User: A proline at the first turn of a helix catches my eye on this target, a thioredoxin-dependent peroxiredoxin from Anaerolineae. It sits two residues before the cysteine that, in this enzyme family, reacts with peroxide. What are we working with?

Model: A small helical binder is modelled against the surface around that proline. No binding has been measured here: the structures and the outcomes alike are computed, the latter estimated from predicted interfaces.
The target sequence is: MLVPQAGQAAPDFEVLADNGETVKLSDFKGKRVVLYFYPKADTPGCTIQSCAFRDNYSEFATKNAIILGASPDTVEEQAAFKVKYNLPFILLADHERKIAEAYGVWQTYTSERDGQQIERTGIRRSSFIIDENGIITGVFIGVDPANNSQEMLQNL
The starting binder is: LPEYAREIIEEFRRRMRERKGEEKQEFAVETLRRLYRAMRENGASDEELRKMFEEFEDITEEEMRQ

The predicted pose of the binder on its target:
Amino acid sequence: MLVPQAGQAAPDFEVLADNGETVKLSDFKGKRVVLYFYPKADTPGCTIQSCAFRDNYSEFATKNAIILGASPDTVEEQAAFKVKYNLPFILLADHERKIAEAYGVWQTYTSERDGQQIERTGIRRSSFIIDENGIITGVFIGVDPANNSQEMLQNL
Amino acid sequence: LPEYAREIIEEFRRRMRERKGEEKQEFAVETLRRLYRAMRENGASDEELRKMFEEFEDITEEEMRQ
């Protein structure tokens, strides 16, 4: 699947969240949505990324924005991650990668380690800004997890 | 990676073997924050930081399996 572009309708989804309840993107019409993708709950980079969103959470509310996190983790893994770090936003359990594929962020890409090119397949850390009408207004592929929350605030 | 970052990572590998479970995860997060701050303070490029995040996650996964 290709990465959707700014100006396009954000692909809808229907998945279980950290609390075991079904969540649809369309449930949030009327709010801006920051949808961020991370490879695996409770890893160092994903933790830093998610904690930064938590620490800045009130600023998103001032911009009429909510935060949704997505990864191929199970409901149980997302719930544990949320509790461990006191994350105040919804974590989507995309264990079948349906959301990641619809948003084009399940990728094979090249990176470098010790001067050699290597291939990686998995979630490319990415974030999307979706407006109150469900239209994508920002697309951010390959984000810096430590700076992602500030980058989102700057673009809301 | 610059030498100061490699030194932090080598100490991390050593110290991870003394830890278990949740202590490993907490130490890894703490170490990554130190790496990020150190690299930012030394003027690392966005590309260098991205490579560090990818490499550190690989290393952490290796150490968690031991």
């Amino acid at each position: 699947m290709l990465v959707p572009q700014a100006g396009q309708a954000a692909p809808d989804f229907e998945v279980l969240a950290d609390n075991g309840e079904t969540v649809k993107l369309s449930d949030f019409k009327g709010k801006r949505v920051v949808l961020y993708f991370y490879p695996k709950a409770d890893t160092p980079g994903c933790t830093i990324q998610s904690c930064a969103f938590r620490d800045n959470y009130s600023e998103f509310a001032t911009k009429n924005a909510i935060i949704l996190g997505a990864s191929p983790d199970t409901v149980e893994e997302q719930a544990a991650f949320k509790v461990k770090y006191n994350l105040p936003f919804i974590l989507l359990a995309d264990h079948e990668r349906k959301i990641a594929e619809a948003y084009g962020v399940w990728q094979t890409y090249t990176s470098e380690r010790d001067g050699q090119q290597i291939e990686r397949t998995g979630i490319r850390r990415s974030s999307f800004i979706i407006d109150e009408n469900g239209i994508i207004t920002g697309v951010f592929i390959g984000v810096d997890p430590a700076n992602n929350s500030q980058e989102m605030l700057q673009n809301l | 990676l610059p030498e100061y970052a490699r030194e932090i990572i080598e100490e991390f590998r050593r110290r991870m073997r003394e830890r278990k479970g949740e202590e490993k995860q907490e130490f890894a997060v703490e170490t990554l924050r130190r790496l990020y701050r150190a690299m930012r303070e030394n003027g690392a490029s966005d590309e260098e930081l991205r490579k560090m995040f990818e490499e550190f996650e690989d290393i952490t996964e290796e150490e968690m399996r031991q």
The proline is the target's P44. In the starting model, A28, V29 and L32 on the binder's helix 2 and F56 and T60 on its helix 3 rest against it. Further along helix 3, acidic residues face the target's R113, R120 and R125.

User: Take two replacements together: Q to N at position 25 on helix 2, where Q25 hydrogen-bonds to the target's K84, and F to N at position 53 on helix 3, where F53 packs against the target's P145. Does this design outperform the starting one?

Model: No, the two are predicted to perform alike, so the starting design remains the current lead. N53 still touches P145, but N25 only comes near D42 and the bond to K84 is gone, perhaps because N is shorter than Q. The contacts don't show what makes up for that loss.

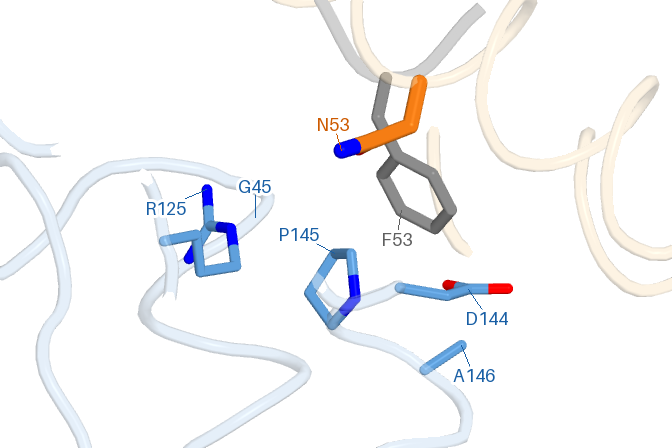
The binder's F to N replacement at position 53, near the target's P145, G45 and D144, with the old side chain in gray, the new one in orange and the target's residues in blue. These views use one predicted model apiece and draw its polar contacts as dashes; the discussion ignores those that don't recur across predictions.

User: Next, T to W at position 60, near the end of helix 3, where T60 touches P44. How does this alter the interaction?

Model: It is predicted to be enhanced, by a plain margin, and this design becomes the current lead. W60 rests on P44 as T60 did, and R50 of the binder gains a hydrogen bond to the backbone of the target's G142, while E54 loses one to S111. A likely reason is that the large aromatic ring offers the proline more surface.

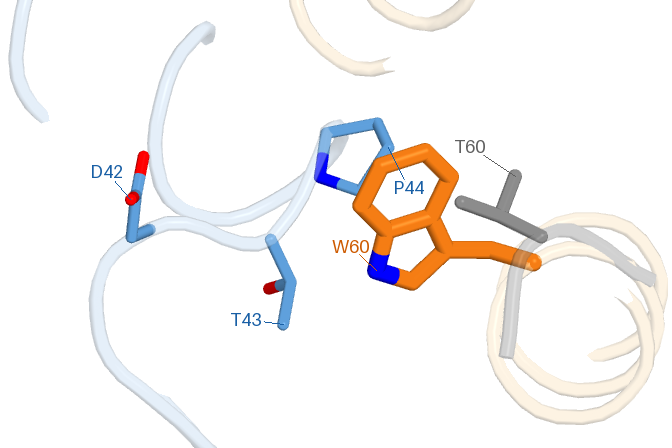
T to W at position 60 of the binder, beside the target's P44, T43 and D42.

User: Now E to W at position 55 together with W to M at position 60, both on helix 3. E55 packs on the target's R113 but lies close to D114, which has the same charge; W60 covers P44. Do these render the binder less effective?

Model: No, it is expected to be equally effective, and the current lead stays. W55 packs on R113 and D114, and M60 still covers P44. Elsewhere Q25 gains packing on T43 and P44, while K51 loses its salt bridge with E112. Both newcomers are large enough to keep packing, which may be why little changes overall.

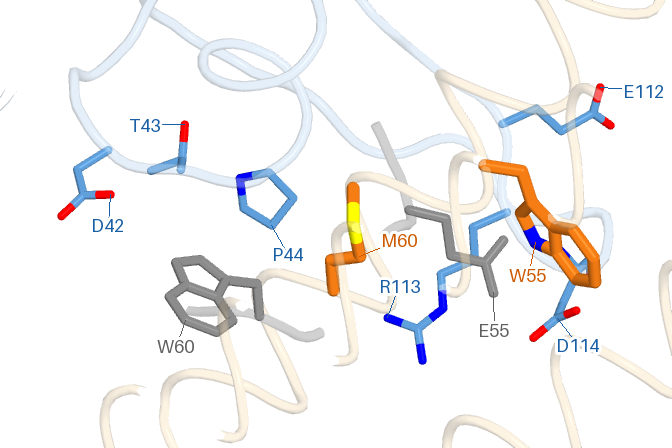
E to W at position 55 and W to M at position 60 of the binder, near the target's R113, D114 and P44.

User: What about V to S at position 29? V29 sits on helix 2 and packs on P44 and T47. Does the design with S outperform the current lead?

Model: No, it is predicted to underperform badly, and the lead stays. The model finds no dependable placement for S29, so its contacts can't be read. The probable cause is that S is smaller and more polar than V, and so a poor partner for the proline.

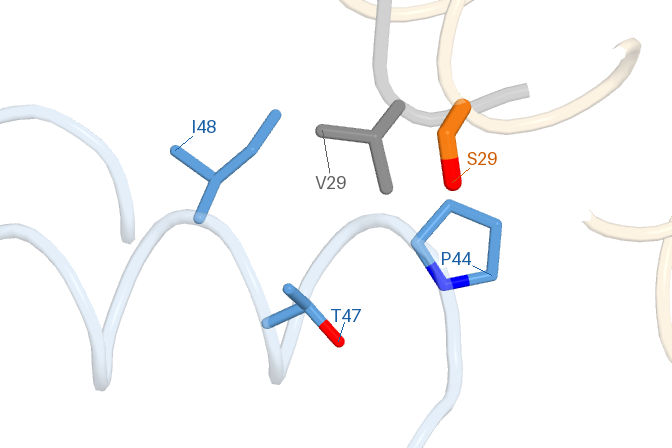
V to S at position 29 of the binder, facing the target's P44, T47 and I48.

User: Then E to D at position 54 with I to T at position 59, both on helix 3. E54 hydrogen-bonds to the target's Y109 and forms a salt bridge with R120, which it also packs on; I59 only comes near R113. How is the interaction altered?

Model: It is predicted to be diminished, plainly, so the lead is unchanged. D54 keeps R120 but loses Y109, T59 has no lasting contact with the target, and R50 drops its bond to the backbone of G142. D's shorter side chain may explain the loss of Y109, but the pair can't be separated, so neither replacement takes the blame alone.

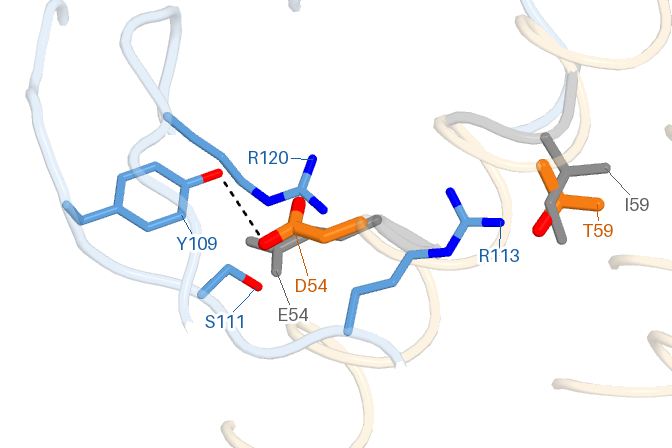
E to D at position 54 and I to T at position 59 of the binder, near the target's Y109, R120 and R113.

User: Back on helix 2, A to Y at position 28. A28 packs directly on P44. Does Y render the binder less effective?

Model: Yes, much less effective by prediction, and the current lead stands. The model can't place Y28 with any confidence. The likely problem is size: a small A fits against P44, and a bulky ring probably has no room there.

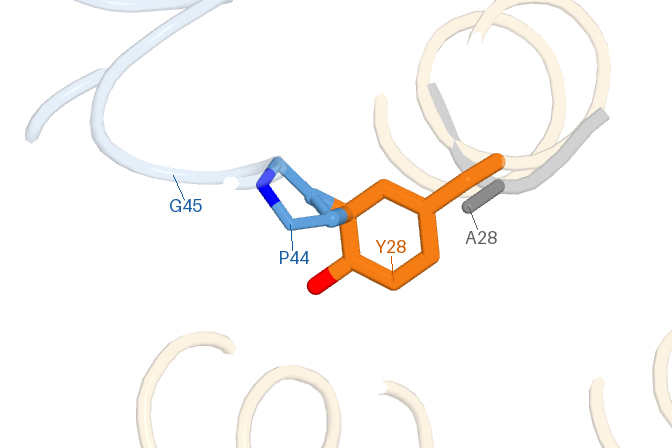
A to Y at position 28 of the binder, against the target's P44 and G45.

User: And D to A at position 58 on helix 3? D58 forms salt bridges with the target's R113 and R120. Does the A design outperform the lead?

Model: No, it is predicted to underperform, by a plain margin, and the lead is kept. A58 lies near R113, I118 and R120 without really engaging them. R50 also loses its bond to the backbone of G142, and E54 its packing on R120. The simplest reading is that A has neither the charge nor the polar group to hold the two arginines.

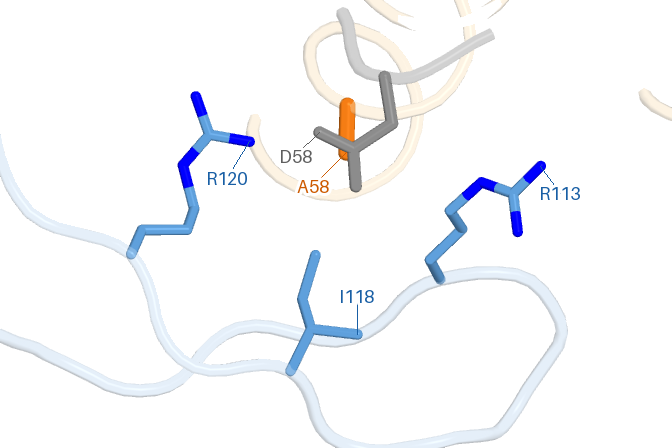
D to A at position 58 of the binder, near the target's R113, R120 and I118.

User: Next, Q to K at position 25 on helix 2 with D to E at position 46 on helix 3. In the lead, Q25 hydrogen-bonds to D42, including its backbone, and to T47 and Y85; D46 has no lasting contact. How is the interaction altered?

Model: It is predicted to be enhanced, plainly, and this design becomes the current lead. K25 keeps its bonds to the D42 backbone, T47 and Y85, adds a salt bridge with D42, and packs on T43, P44 and T47, despite lying close to the like-charged K84. E46 now packs on D144, though both are negative. K's positive charge suits D42, which may help, but the gain belongs to the pair.

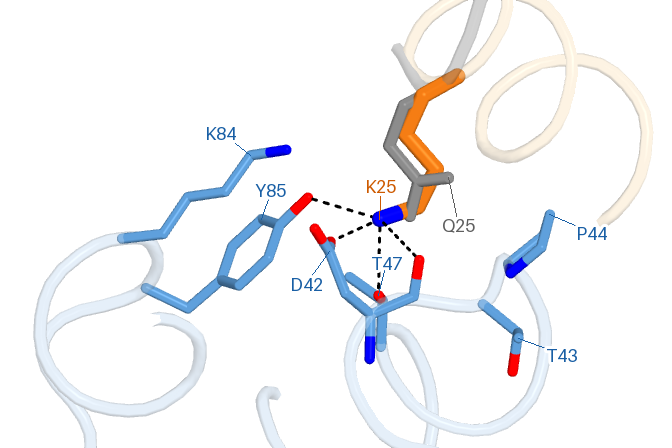
Q to K at position 25 of the binder, among the target's D42, T43, P44, T47, K84 and Y85.

User: With that lead, try W to T at position 60 again. W60 packs on P44. Does this render the binder less effective?

Model: No, it is predicted to be equally effective, so the lead stays, with W60 in place. T60 still touches P44, though K25 loses its bond to the D42 backbone and its packing on T43 and P44. Either side chain can evidently reach the proline in the model. The contacts don't explain why W gave an advantage earlier and gives none here.

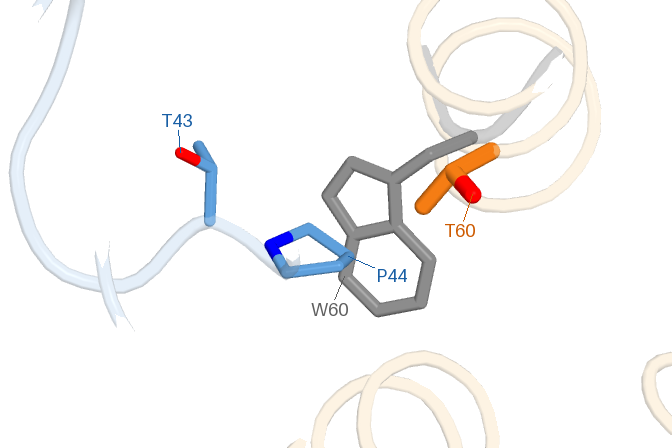
W to T at position 60 of the binder, beside the target's P44 and T43.

User: Now Y to N at position 36 on helix 2 with F to L at position 53 on helix 3. Y36 hydrogen-bonds to D144 and packs on D144 and A146; F53 packs on G45, I48, P145 and A146. Does this pair outperform the lead?

Model: No, they are predicted to perform alike, and the lead is retained. N36 keeps the bond to D144 without the packing, and L53 keeps only P145. In exchange, R40 gains a salt bridge with D144, and E57 a hydrogen bond to the backbone of G45. These gains may offset the lost packing.

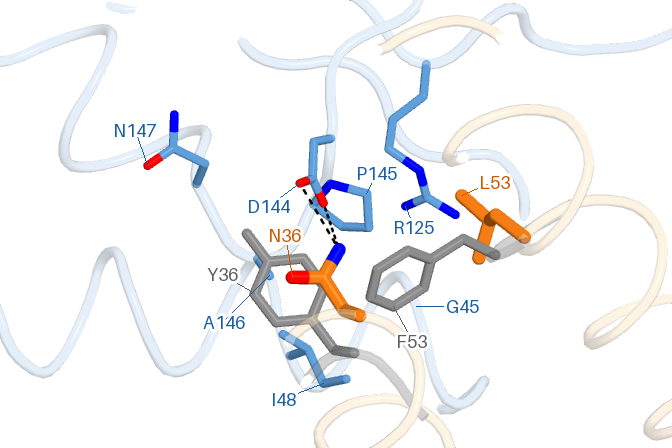
Y to N at position 36 and F to L at position 53 of the binder, around the target's D144, P145, A146, G45 and I48.

User: What about E to P at position 55, in the middle of helix 3? E55 packs on R113 and forms a salt bridge with it, close to the like-charged D114. How does P alter the interaction?

Model: It is predicted to be greatly diminished, and the lead is unchanged. No trustworthy placement emerges for P55. Proline tends to break a helix when placed inside one, so the likely damage reaches beyond the lost charge to the shape of helix 3 itself.

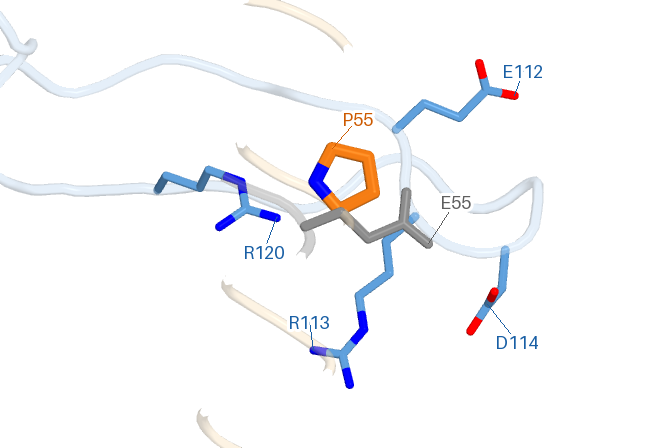
E to P at position 55 of the binder, near the target's R113, D114 and E112.

User: Position 28 again, this time A to L. A28 still packs on P44. Does L render the binder less effective?

Model: Yes, far less effective by prediction, and the lead stays. As with Y, the model gives no reliable placement for L28. L is greasy enough to suit a proline, so the likelier fault is its size.

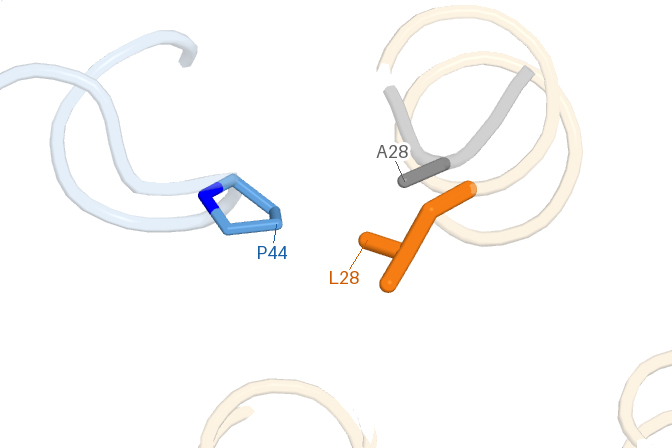
A to L at position 28 of the binder, against the target's P44.

User: Then Y to F at position 36 with E to Y at position 55. Y36 bonds to D144 and packs on D144 and A146; E55 has its salt bridge with R113. Does this design outperform the lead?

Model: No, it is predicted to underperform plainly, and the lead holds. F36 packs on D144, P145 and A146 but has no hydroxyl with which to bond D144. Y55 packs on R113 but brings no negative charge to pair with it. Either loss could matter, and this pair can't say which does.

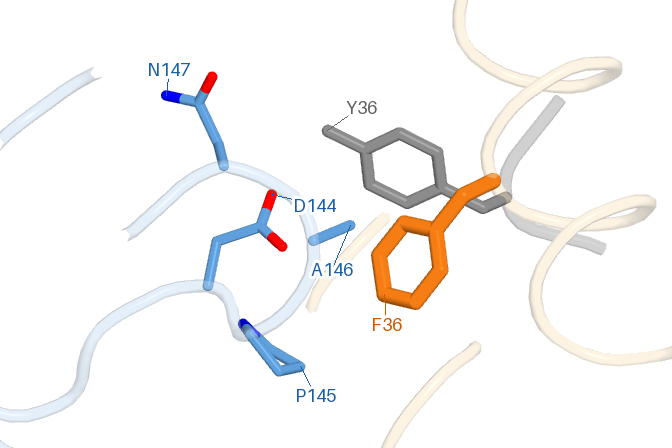
Y to F at position 36 of the binder, near the target's D144, P145 and A146.

User: What if the charge at position 25 is reversed, K to D? K25 has a salt bridge with D42, bonds to T47 and Y85, and packing on T43, P44 and T47, with K84 close by. How is the interaction altered?

Model: It is predicted to be left unaltered overall, so the lead keeps K25. D25 now forms a salt bridge with K84 and sits near the like-charged D42. W60 gains packing on T43, while E22 loses its salt bridge with K84. With a positive and a negative residue both in reach on the target, either charge may find a partner.

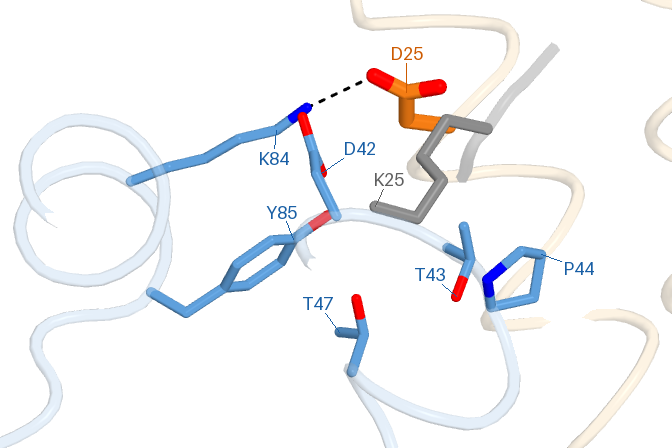
K to D at position 25 of the binder, between the target's D42 and K84, with T47 and Y85.

User: Now K to L at position 25 together with A to L at position 28. K25 has the contacts just described, and A28 packs on P44. Does this render the binder less effective?

Model: Yes, far less effective by prediction, and the lead stays. Neither L is placed with confidence. A to L at position 28 was just as damaging on its own, so its bulk may be enough to account for the result; what L does at position 25 remains unknown.

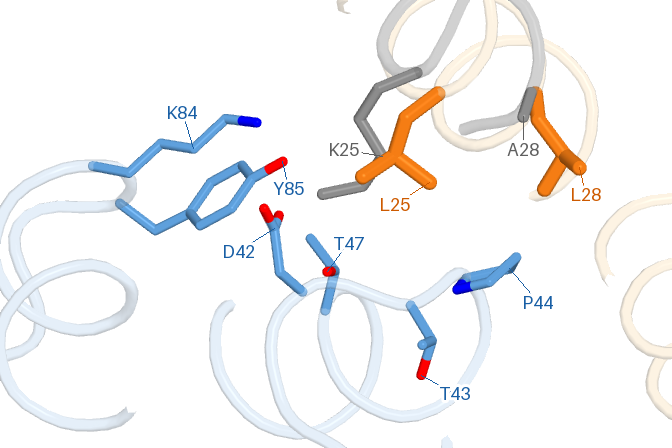
K to L at position 25 and A to L at position 28 of the binder, near the target's D42, P44, T47 and K84.

User: Back to position 58, with D to Q. D58 holds R113 and R120 through salt bridges. Does Q outperform the current lead?

Model: Yes, it is predicted to outperform it, by a plain margin, and it becomes the current lead. Q58 hydrogen-bonds to S111 and to the backbone of E112, and packs on R113, I118 and R120. Nearby, E61 gains a salt bridge with R120 as E54 loses its own. The longer, uncharged Q probably makes up for the lost charge by reaching more partners.

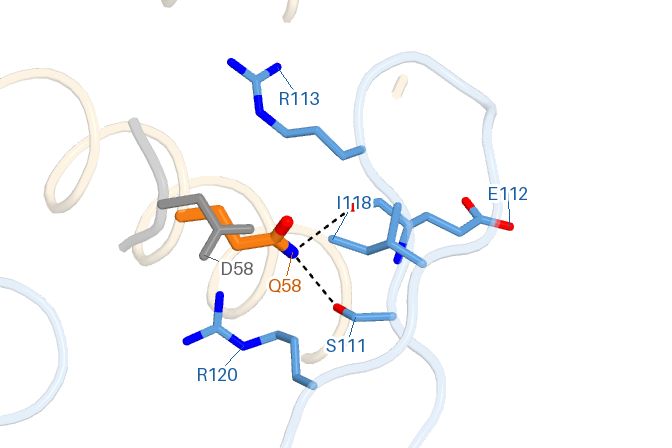
D to Q at position 58 of the binder, among the target's S111, E112, R113, I118 and R120.

User: Next, R to Q at position 13 on helix 1 with K to R at position 25. R13 lies close to R113, a like charge, and K25 has its contacts around D42. How is the interaction altered?

Model: It is predicted to be left unaltered, so the lead is unchanged. Q13 removes the like charge but only comes near R113. R25 keeps the salt bridge with D42 and the bond to its backbone, but loses T47, Y85 and the packing. Keeping a positive charge beside D42 may help preserve the level.

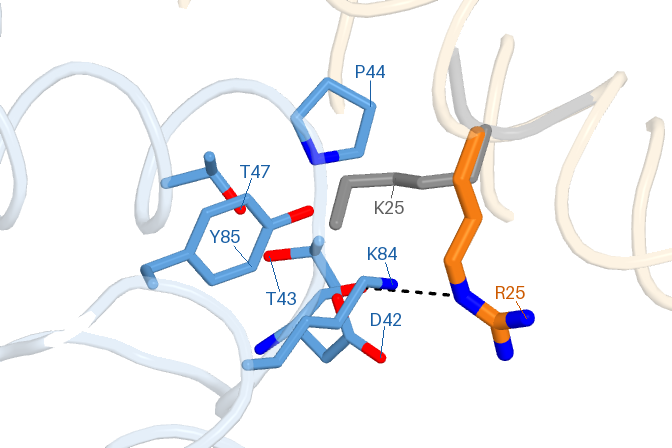
K to R at position 25 of the binder, near the target's D42, T47, K84 and Y85.

User: And L to I at position 49 on helix 3, where L49 only comes near D144? Does it render the binder less effective?

Model: No, it is predicted to be equally effective, and the lead remains. I49 packs on D144, but R6 loses a salt bridge with D114, and Y36 its bond to D144. L and I are similar in size and greasiness, which fits so small an effect.

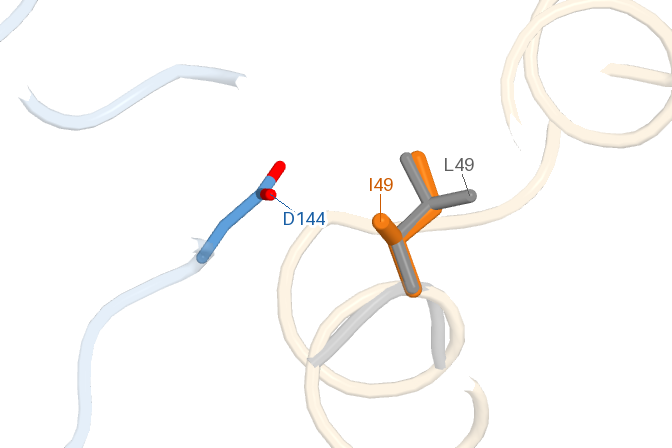
L to I at position 49 of the binder, beside the target's D144.

User: Then Y to M at position 36 with E to I at position 55. Y36 bonds to D144; E55 has a salt bridge with R113 and a bond to the backbone of D114. Does this design outperform the lead?

Model: No, it is predicted to underperform by a large margin, and the lead stays. Neither new side chain gets a dependable placement. M can't replace the hydroxyl of Y, nor I the charge of E, so lost polar contacts are a reasonable suspicion, though the blame can't be divided.

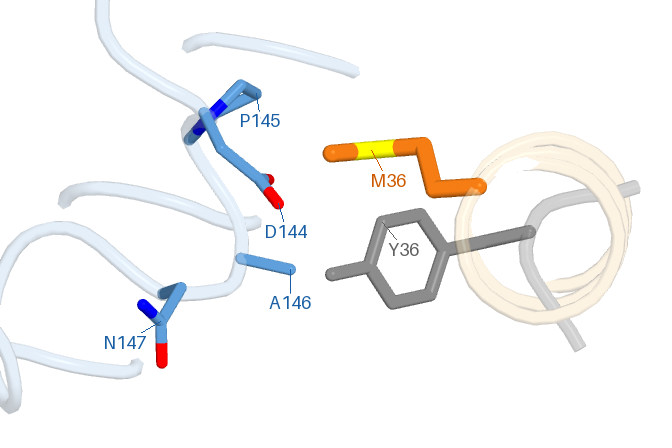
Y to M at position 36 of the binder, near the target's D144, P145 and A146.

User: Which design comes out best overall, then?

Model: The one that carries W60, K25, E46 and Q58, predicted to be far better than the starting design.
Its sequence is: LPEYAREIIEEFRRRMRERKGEEKKEFAVETLRRLYRAMRENGASEEELRKMFEEFEQIWEEEMRQ

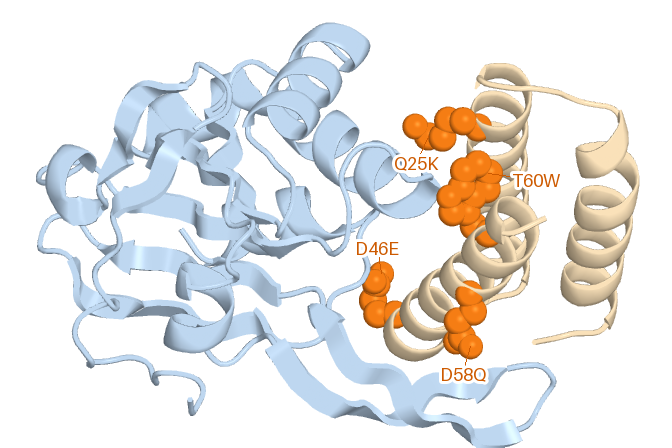
The whole complex, with the target in pale blue, the binder in pale orange and the side chains that differ from the start as orange spheres.

User: So what does this target want from a binder?

Model: The predictions favor a close, greasy fit over P44, with polar and charged contacts around it. On helix 2, position 28 should stay small: Y and L each fail badly there. Position 29 favors a greasy V over S, the only alternative tried. Position 25 is forgiving. K came in with a gain shared with E46, yet D holds level alone, as does R alongside a change at position 13.

On helix 3, position 58 has the clearest ranking: Q, which bonds and packs along the strand from S111 to R120, is favored over D, and D over A. Position 60 needs something that covers P44; W helped once, but T later matched it. Position 53 tolerates N or L, at least in the pairs tried.

Position 55 should avoid P. E is a sound choice opposite R113, although W held level in a pair. At position 36, a side chain that can bond D144 looks safer: N held level, while F and M appeared in weaker designs, each alongside a change at position 55. E at position 54 is also the cautious choice, since D fared worse, but only together with a change at position 59.

The things to avoid, then, are bulk at position 28, a small polar residue at position 29, proline within helix 3, and leaving R113 and R120 without a partner at position 58. All of this is what the models favor, and whether any of these designs really binds is still unknown.